The target was nuclear transport factor 2 from Dictyostelium.

Target sequence: MQSVDPQVVGVGKQFVEHYYGIFDSNRAGLTQIYQQQTTLTWEGKFLSGADAIVKHIVELPFQQTNRKINSIDCQQTYQPGIMITVTGTLIIDGEAKNQLKFVQVFNLASNNGSFLLINDFFRLVLD

Starting nanobody, numbered sequentially along the chain: DVQLQASGGGSVQAGGSLRLSCVASQNLDRFFALGWYRQVPGSQRERVALILAGYLFYAGSVEGRFTISRDNAKNSIYLQMNNLKPEDSAVYYCRADGDDVYWGQGTQVTVSS

Structure prediction before any mutation:
């Protein structure tokens, strides 16, 4: 039976918990995660570099976010690194009846025992 | 180079209705979010209604009374406001989020007892 290396899954899940912990508590702190070389596509809008990405995230039309993660899938890449796909639901500004389904993809590059966020894709999923 | 023109404000008695309009100078498909905000003097703008990638959101204070909609053919966003209350009195602004954040000019809504 084939399976993903447990260490890859562990690193990927730890990254997701860290990323959303910052996003949902103080998203301006994401400057510590986004790099000059990072790109984000947010609902089709392409952004390059930490400053543009964090400005976009801070300026989104909602302030408080909470989420429930439904799935996290991780695979090694030839880069080398880790590709991570996350699905879940998002609640904005405490309005629990408006649960927004989302998917997000992170591409982490391995670099000397650490991981750098290189690519980020975010989509809301309509029913 | 995106312009939003809000209109439709006015004075109305409590229980009345108004329909706000916001015309964009560009196709609405350029925006992932479209919304209406309101502001009373001395307070920050608060979000009243939002279309976010097809999801609709309303502030609790207007739920069931206000309806946001869009007409892509007219590049227009609407806020239908029913059963208006004096506490709904404010300057209303439309907002569009795309390559940047764009705000319309305000339109005054005044609801008298």
């Amino acid at each position: 039976m084939q399976s993903v290396d447990p260490q890859v899954v562990g690193v990927g899940k730890q990254f997701v918990e860290h990323y959303y912990g910052i996003f949902d508590s103080n998203r301006a702190g994401l400057t510590q995660i986004y790099q000059q070389q990072t790109t984000l596509t947010w609902e089709g809008k392409f952004l390059s570099g930490a400053d543009a990405i964090v400005k976009h995230i801070v300026e989104l039309p909602f302030q408080q976010t909470n989420r429930k993660i439904n799935s996290i899938d991780c695979q090694q890449t030839y880069q080398p690194g880790i590709m991570i796909t996350v699905t879940g639901t998002l609640i904005i500004d405490g309005e629990a009846k408006n649960q927004l389904k989302f998917v997000q993809v992170f591409n982490l590059a391995s670099n000397n025992g650490s991981f750098l966020l290189i690519n980020d894709f975010f989509r809301l999923v309509l029913d | 180079d995106v312009q939003l023109q809000a209109s439709g404000g006015g004075s109305v008695q409590a229980g009345g209705s108004l329909r706000l309009s916001c015309v964009a100078s560009q196709n609405l498909d350029r925006f992932f979010a479209l919304g209406w905000y309101r502001q009373v003097p001395g307070s920050q703008r608060e979000r009243v209604a939002l279309i976010l990638a097809g999801y609709l959101f309303y502030a609790g204070s207007v739920e069931g009374r206000f309806t946001i909609s869009r007409d892509n053919a007219k590049n227009s966003i609407y806020l239908q406001m029913n059963n208006l209350k004096p506490e709904d009195s404010a300057v209303y602004y439309c907002r569009a989020d795309g390559d940047d954040v764009y705000w319309g000019q305000g339109t005054q809504v005044t609801v008298s007892s």

All structures and changes in binding described here were predicted by a computational model, and none was observed in an experiment.

Computed against the starting design, Y55->R in the binder's CDR2 was positive for binding. The tyrosine had lain against target L100, V125 and L126, with hydrogen bonds to the backbone of K101 and V125. The arginine kept the contact with L100, bonded to the backbone of target Q99 and formed a salt bridge with target D127. The site seemed to suit a long side chain that could cover a leucine and still present a charged tip. This variant became the baseline.

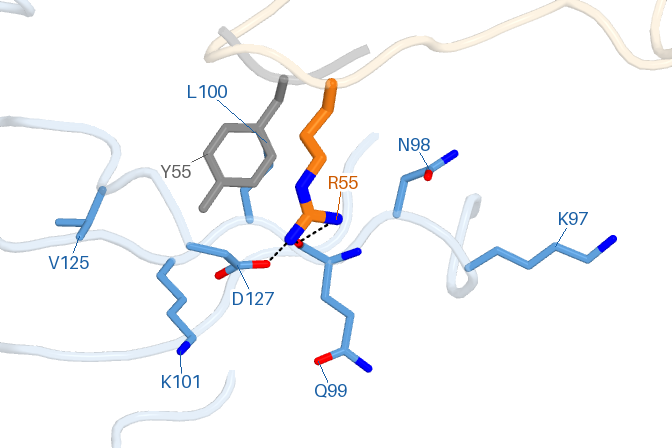
Y55->R is shown near target Q99, L100, V125 and D127, with the old side chain in gray, the new one in orange and the target residues in blue. Dashes in these pictures mark polar contacts in a single prediction; the text goes by what most predictions agree on, which may be fewer bonds.

For the R95->Y variant, in CDR3, the predicted strength of binding shrank sharply. The arginine had donated a hydrogen bond to the backbone of target E59 while resting against target P61. The tyrosine retained only the proline contact, and a new salt bridge from binder D97 to target K45 did not compensate. A rigid ring was probably a poor substitute for a flexible donor that could reach the backbone.

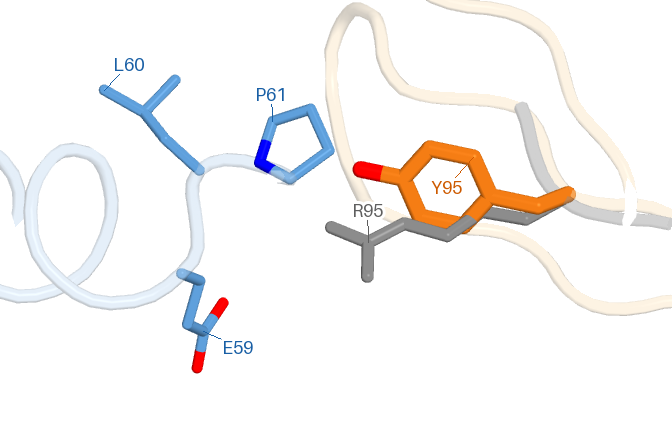
R95->Y is shown with target E59, L60 and P61.

In comparison to the baseline, the binder carrying A53->V, R95->Y and D99->E showed a large loss of predicted affinity. The valine extended the alanine's contact with target L124 to E43 and L126. However, Y95 again lacked the bond to target E59, and E99 gave up the backbone hydrogen bond that D99 had made to target K45. Since R95->Y had been very costly alone, the result said little about its companions.

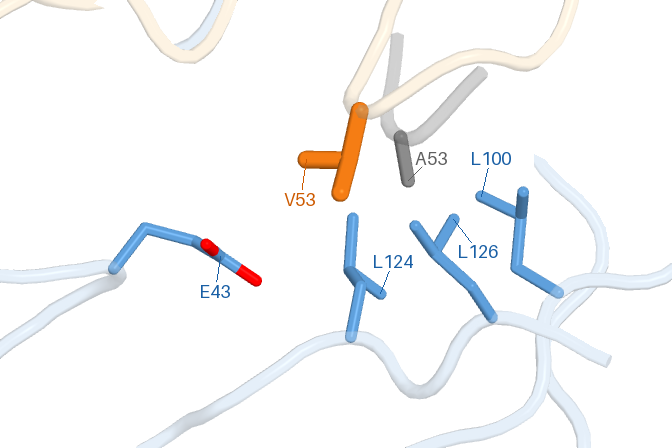
A53->V is shown with target E43, L100, L124 and L126.

With A33->S, G54->R and D97->F, the binder appeared in the model to bind much less tightly. Binder A33 and G54 had only grazed target P61 and L126, respectively, and D97 had rested against P61. The variant could not be placed reliably on the target, so there were no new contacts to interpret. Larger side chains may have crowded these positions, but no single replacement could be blamed.

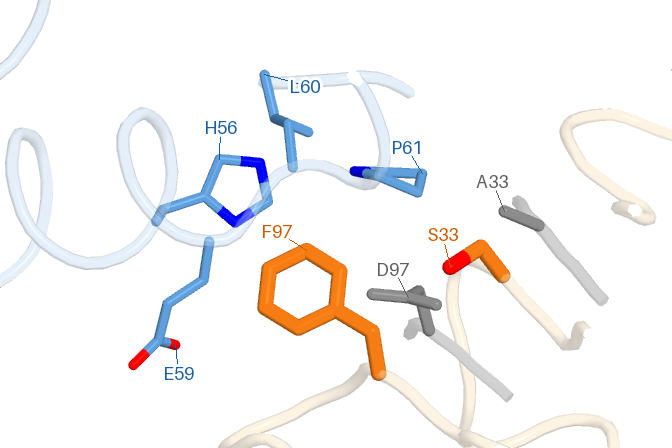
D97->F and A33->S are shown with target H56, E59, L60 and P61.

Given D97->N alone, the model expected diminished binding. The asparagine exchanged the aspartate's contact with target P61 for a hydrogen bond to the backbone of target E59, as an amide donor can. Binder A33 and V101 gained contacts, while F32 lost target E43, A53 lost target L124, and L56 lost its backbone bond to target N98. The new bond may not have repaid these shifts elsewhere.

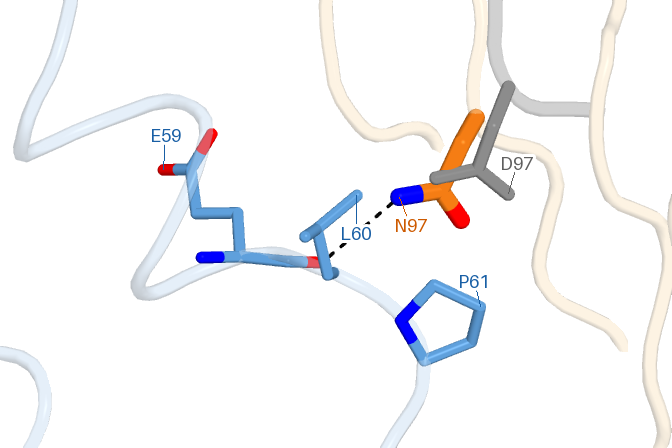
D97->N is shown with target E59, L60 and P61.

Computed against the baseline, L52->M, F57->L and D97->N together were positive for binding. Binder L52 had touched target F62, L100 and L124, whereas the methionine settled against W42, P61 and F62, a cluster of rings that a flexible thioether can fit well. The smaller L57 kept target N98 and L100 but released I92 and E95, and the backbones of binder Y58 and G60 gained hydrogen bonds to target N98 and E95. N97 again bonded to target E59.

Because D97->N had been unfavorable alone, the gain presumably depended on one or both CDR2 replacements. All three were carried into the new baseline.

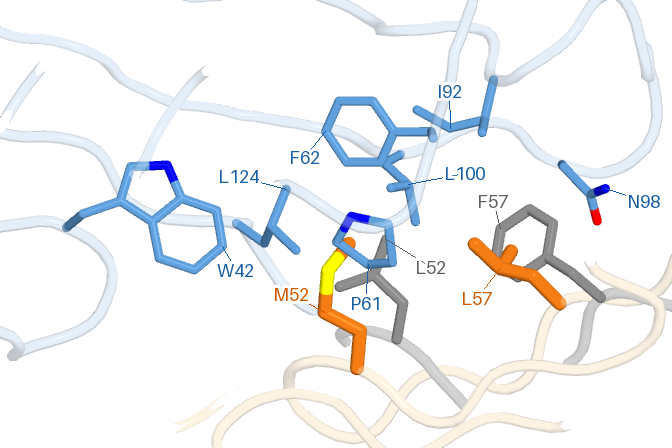
L52->M and F57->L are shown with target W42, P61, F62, I92, N98, L100 and L124.

For the G98->N variant, the predicted strength of binding persisted at about the same level. Glycine and asparagine both bonded to target K45 through their own backbone, an interaction that needs no particular side chain. Binder D99 gained a salt bridge with K45, and binder D100 no longer sat close to the like charge of target E59. These apparently favorable changes brought no clear benefit, and the baseline kept G98.

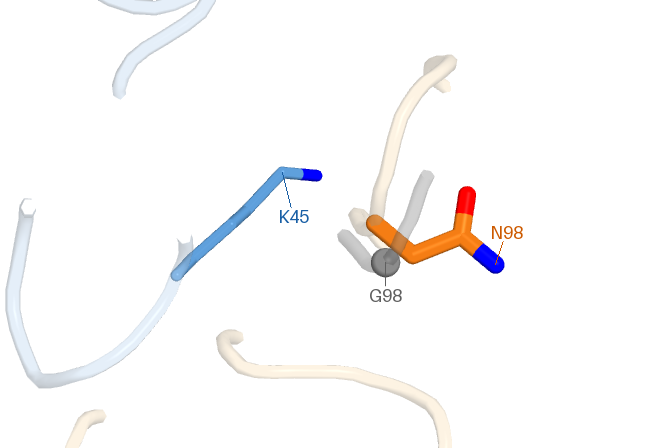
G98->N is shown with target K45.

Relative to the baseline, the binder carrying A59->R, R95->I and V101->L showed a large loss of computed affinity. Isoleucine had no side-chain donor to replace the bond from R95 to target E59, and it scarcely reached P61. L101 made less contact with E59 than the valine had, while binder R59 merely brushed target E95 and N98. Removal of R95 was a plausible cause, although it was not isolated here.

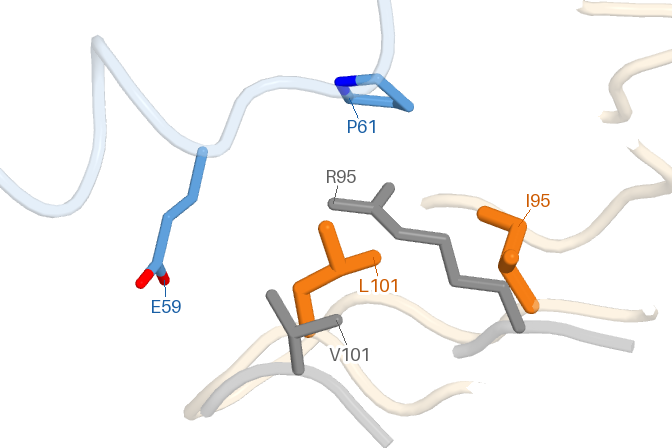
R95->I and V101->L are shown with target E59 and P61.

With F32->W in CDR1, the binder appeared in the model to bind more tightly. The phenylalanine had lain against target W42, K45, H56 and L60, and the tryptophan kept these partners while extending to P61. The broader ring probably covered this largely aromatic and aliphatic surface more completely. Binder R47 also gained a salt bridge with target E95, though backbone bonds from binder G60 and G98 were lost. The variant became the baseline.

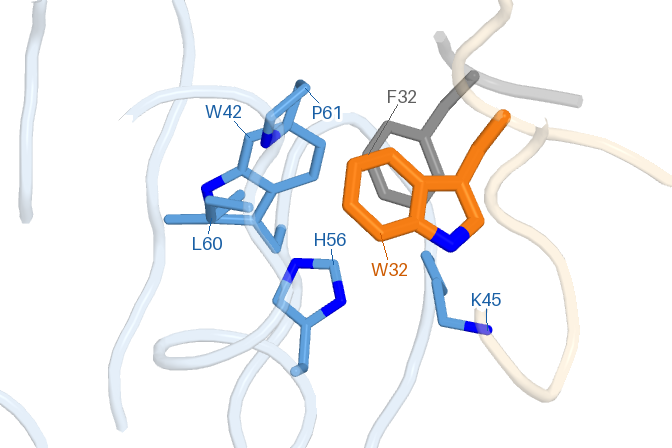
F32->W is shown with target W42, K45, H56, L60 and P61.

Given R55->G, the model expected greatly diminished binding. In this baseline the arginine lay along target L100 and L126 and bonded to the backbone of V125, without its earlier salt bridge to D127. Glycine left only a faint contact with L100. Binder M52 shifted from target P61 toward L100 and L124, but this did not make up the loss. Position 55 seemed to need a substantial side chain, and the extra flexibility of glycine may have added to the cost.

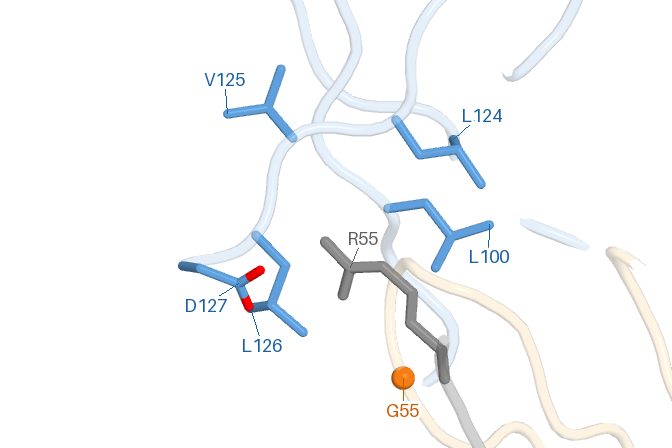
R55->G is shown with target L100, L124, V125, L126 and D127.

Computed against the baseline, L57->K, R95->G and D100->H were strongly negative for binding. The replacements put a charge where binder L57 had met target N98 and L100, removed the arginine that bonded to target E59, and took away the aspartate paired with target K55. No dependable arrangement of the complex emerged, so their separate effects remained unknown.

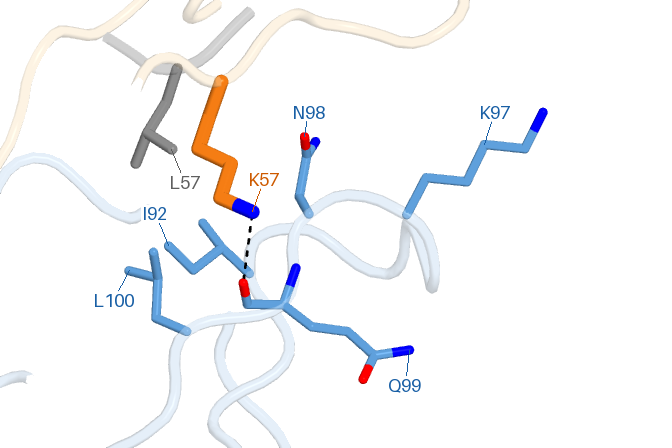
L57->K is shown with target I92, K97, N98, Q99 and L100.

For the variant combining G98->A, D99->G and D100->S, the predicted strength of binding fell steeply. The contacts changed little: binder position 98 still grazed target K45, position 99 kept its backbone bond to target K55, and S100 made a hydrogen bond to K55 in place of the salt bridge. This hardly explained so large a loss. Removing both negative charges near the target lysines, or moving the glycine within the loop, might have contributed.

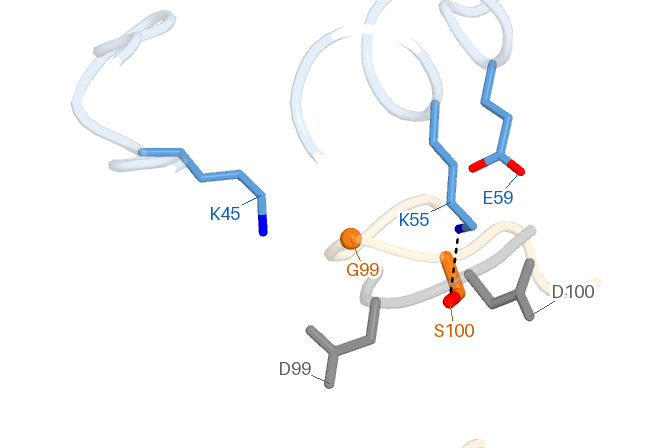
D100->S and D99->G are shown with target K45, K55 and E59.

In comparison to the baseline, the binder carrying R95->F showed a large loss of predicted affinity. Like the tyrosine before it, the phenylalanine rested on target P61 and made no bond to the backbone of E59. New contacts from binder M52 and A53 to target L124 did not rescue it. Both aromatic replacements, each tested alone, suggested that packing on the proline could not stand in for the arginine's hydrogen bond and charge.

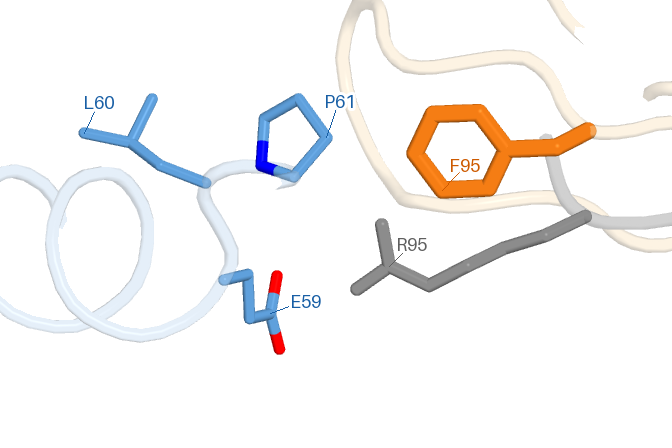
R95->F is shown with target E59, L60 and P61.

With D100->G, the binder appeared in the model to bind about as tightly as before. The aspartate had formed a salt bridge with target K55 but had also sat near the negative charge of target E59. Glycine made little contact with either, so attraction and repulsion may have been removed in roughly equal measure. This also argued against the lost salt bridge alone explaining the variant that contained D100->S. The baseline kept D100.

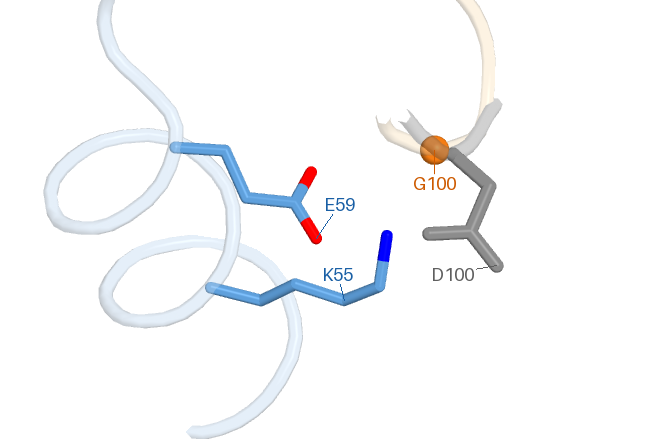
D100->G is shown with target K55 and E59.

Given A33->H, A53->N and V101->H, the model expected much weaker binding. These small nonpolar binder residues had lain near target P61, E43 and E59, respectively, and each was exchanged for something larger and more polar. The model found no convincing placement for the variant. Crowding or the burial of unpaired polar groups were possible reasons, but there were no contacts to confirm either.

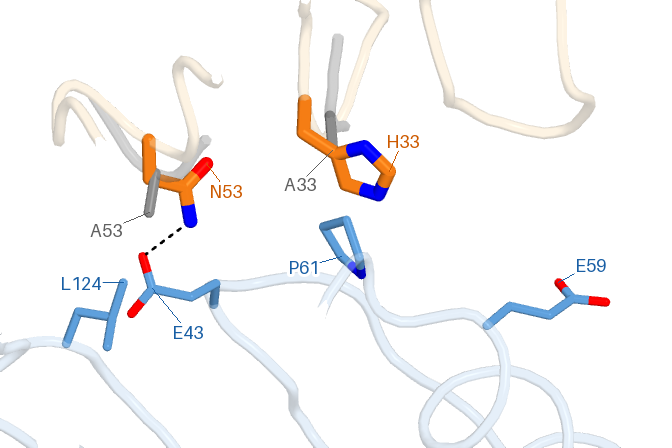
A53->N and A33->H are shown with target E43, E59, P61 and L124.

Computed against the baseline, W32->S, R55->M and L57->Q were strongly negative for binding. Serine removed the ring that had spread from target W42 to P61, methionine could not reproduce the arginine's bond to target V125, and glutamine brought a polar group to target L100. Again the position of the binder was uncertain. With CDR1 and CDR2 altered at once, the loss could not be apportioned.

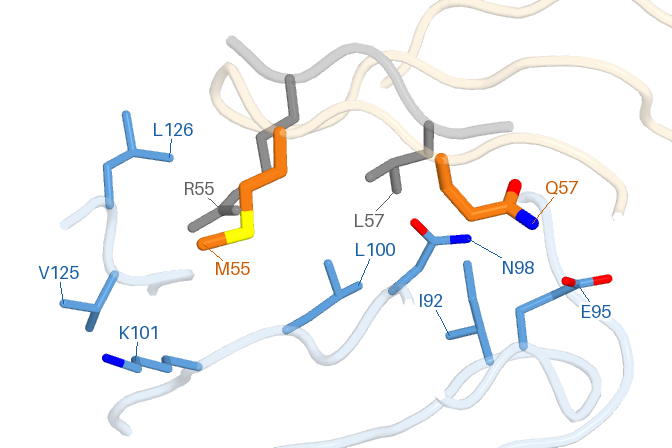
R55->M and L57->Q are shown with target I92, E95, N98, L100, K101, V125 and L126.

For the L57->F variant, which restored the starting residue, the predicted strength of binding shrank. The phenylalanine kept target L100 and regained I92, but lost the leucine's contact with N98. This isolated one member of the earlier triple replacement and showed that leucine was preferred in the present background, perhaps because it fitted more closely beside the target loop carrying N98.

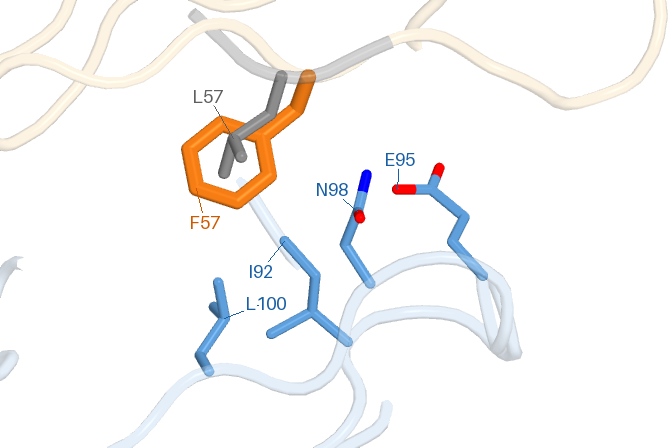
L57->F is shown with target I92, E95, N98 and L100.

Relative to the baseline, the binder carrying R30->D, M52->L and N97->D showed a loss of computed affinity. Binder position 30 had no lasting contact with the target in either form. L52 left target W42, P61 and F62 for L124, D97 lacked the bond to the backbone of target E59, and binder R55 lost its hold on target V125 and L126. The result was consistent with a benefit from M52, N97 or both, although the charge reversal at position 30 could also have mattered.

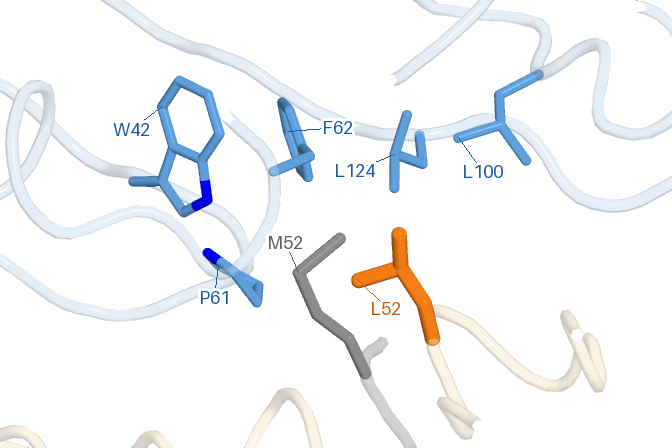
M52->L is shown with target W42, P61, F62, L100 and L124.

With N97->I, the binder appeared in the model to bind far less tightly. The isoleucine leaned on target P61 and could not make the asparagine's hydrogen bond to the backbone of target E59. Binder R95 lost its own bond to that backbone as well. Since aspartate had also been workable at position 97, the damage may have come from a branched, nonpolar side chain disturbing the neighboring arginine.

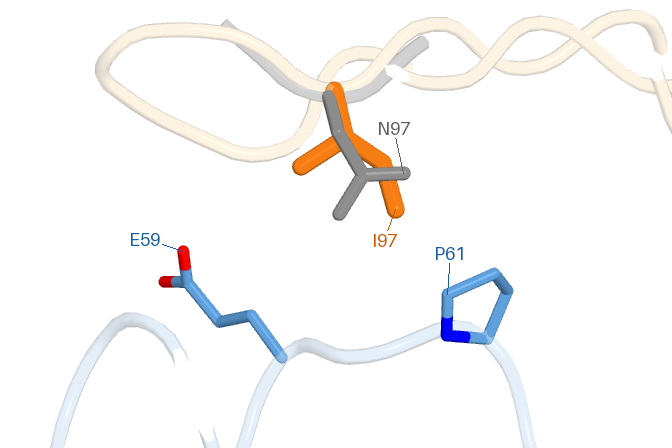
N97->I is shown with target E59 and P61.

The best design overall was the baseline established by F32->W, which also carried L52->M, Y55->R, F57->L and D97->N. It was predicted to bind far better than the starting nanobody, and its interface was modelled with confidence.

Final sequence: DVQLQASGGGSVQAGGSLRLSCVASQNLDRFWALGWYRQVPGSQRERVALIMAGRLLYAGSVEGRFTISRDNAKNSIYLQMNNLKPEDSAVYYCRANGDDVYWGQGTQVTVSS

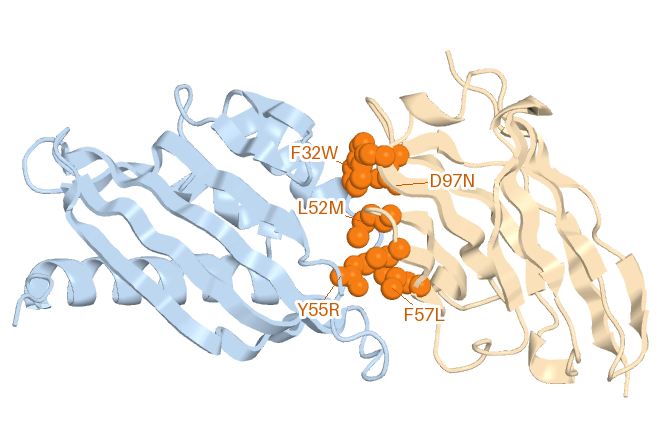
The whole final complex is shown with the target in pale blue, the binder in pale orange and the side chains that differ from the start as orange spheres.

The predictions favored a binder that covered the target surface around W42, L60, P61 and F62 with nonpolar side chains. Tryptophan at binder position 32 had the clearest support, while methionine at 52 was favored only in combination with other replacements. Around target L100 and L126, the preference was for a long side chain with a donor at its tip at position 55, best met by arginine, and for leucine over phenylalanine at 57. At the backbone of target E59, the predictions favored arginine at 95, accompanied by a small polar residue at 97, where the value of asparagine seemed to depend on the rest of the design. Framework Y37 and R47 bonded to the backbone of target P61, and R47 paired with target D93 and E95, though neither binder position was varied.

The changes to avoid were aromatic residues at binder position 95, glycine at 55 and isoleucine at 97, and every variant that gave up R95 fared much worse. Combinations that enlarged A33 or rewrote positions 98 to 100 together were also disfavored, although the responsible replacements were not identified. Single replacements at 98 and 100 were tolerated, and gaining or losing a salt bridge in that part of CDR3 made little difference to predicted binding.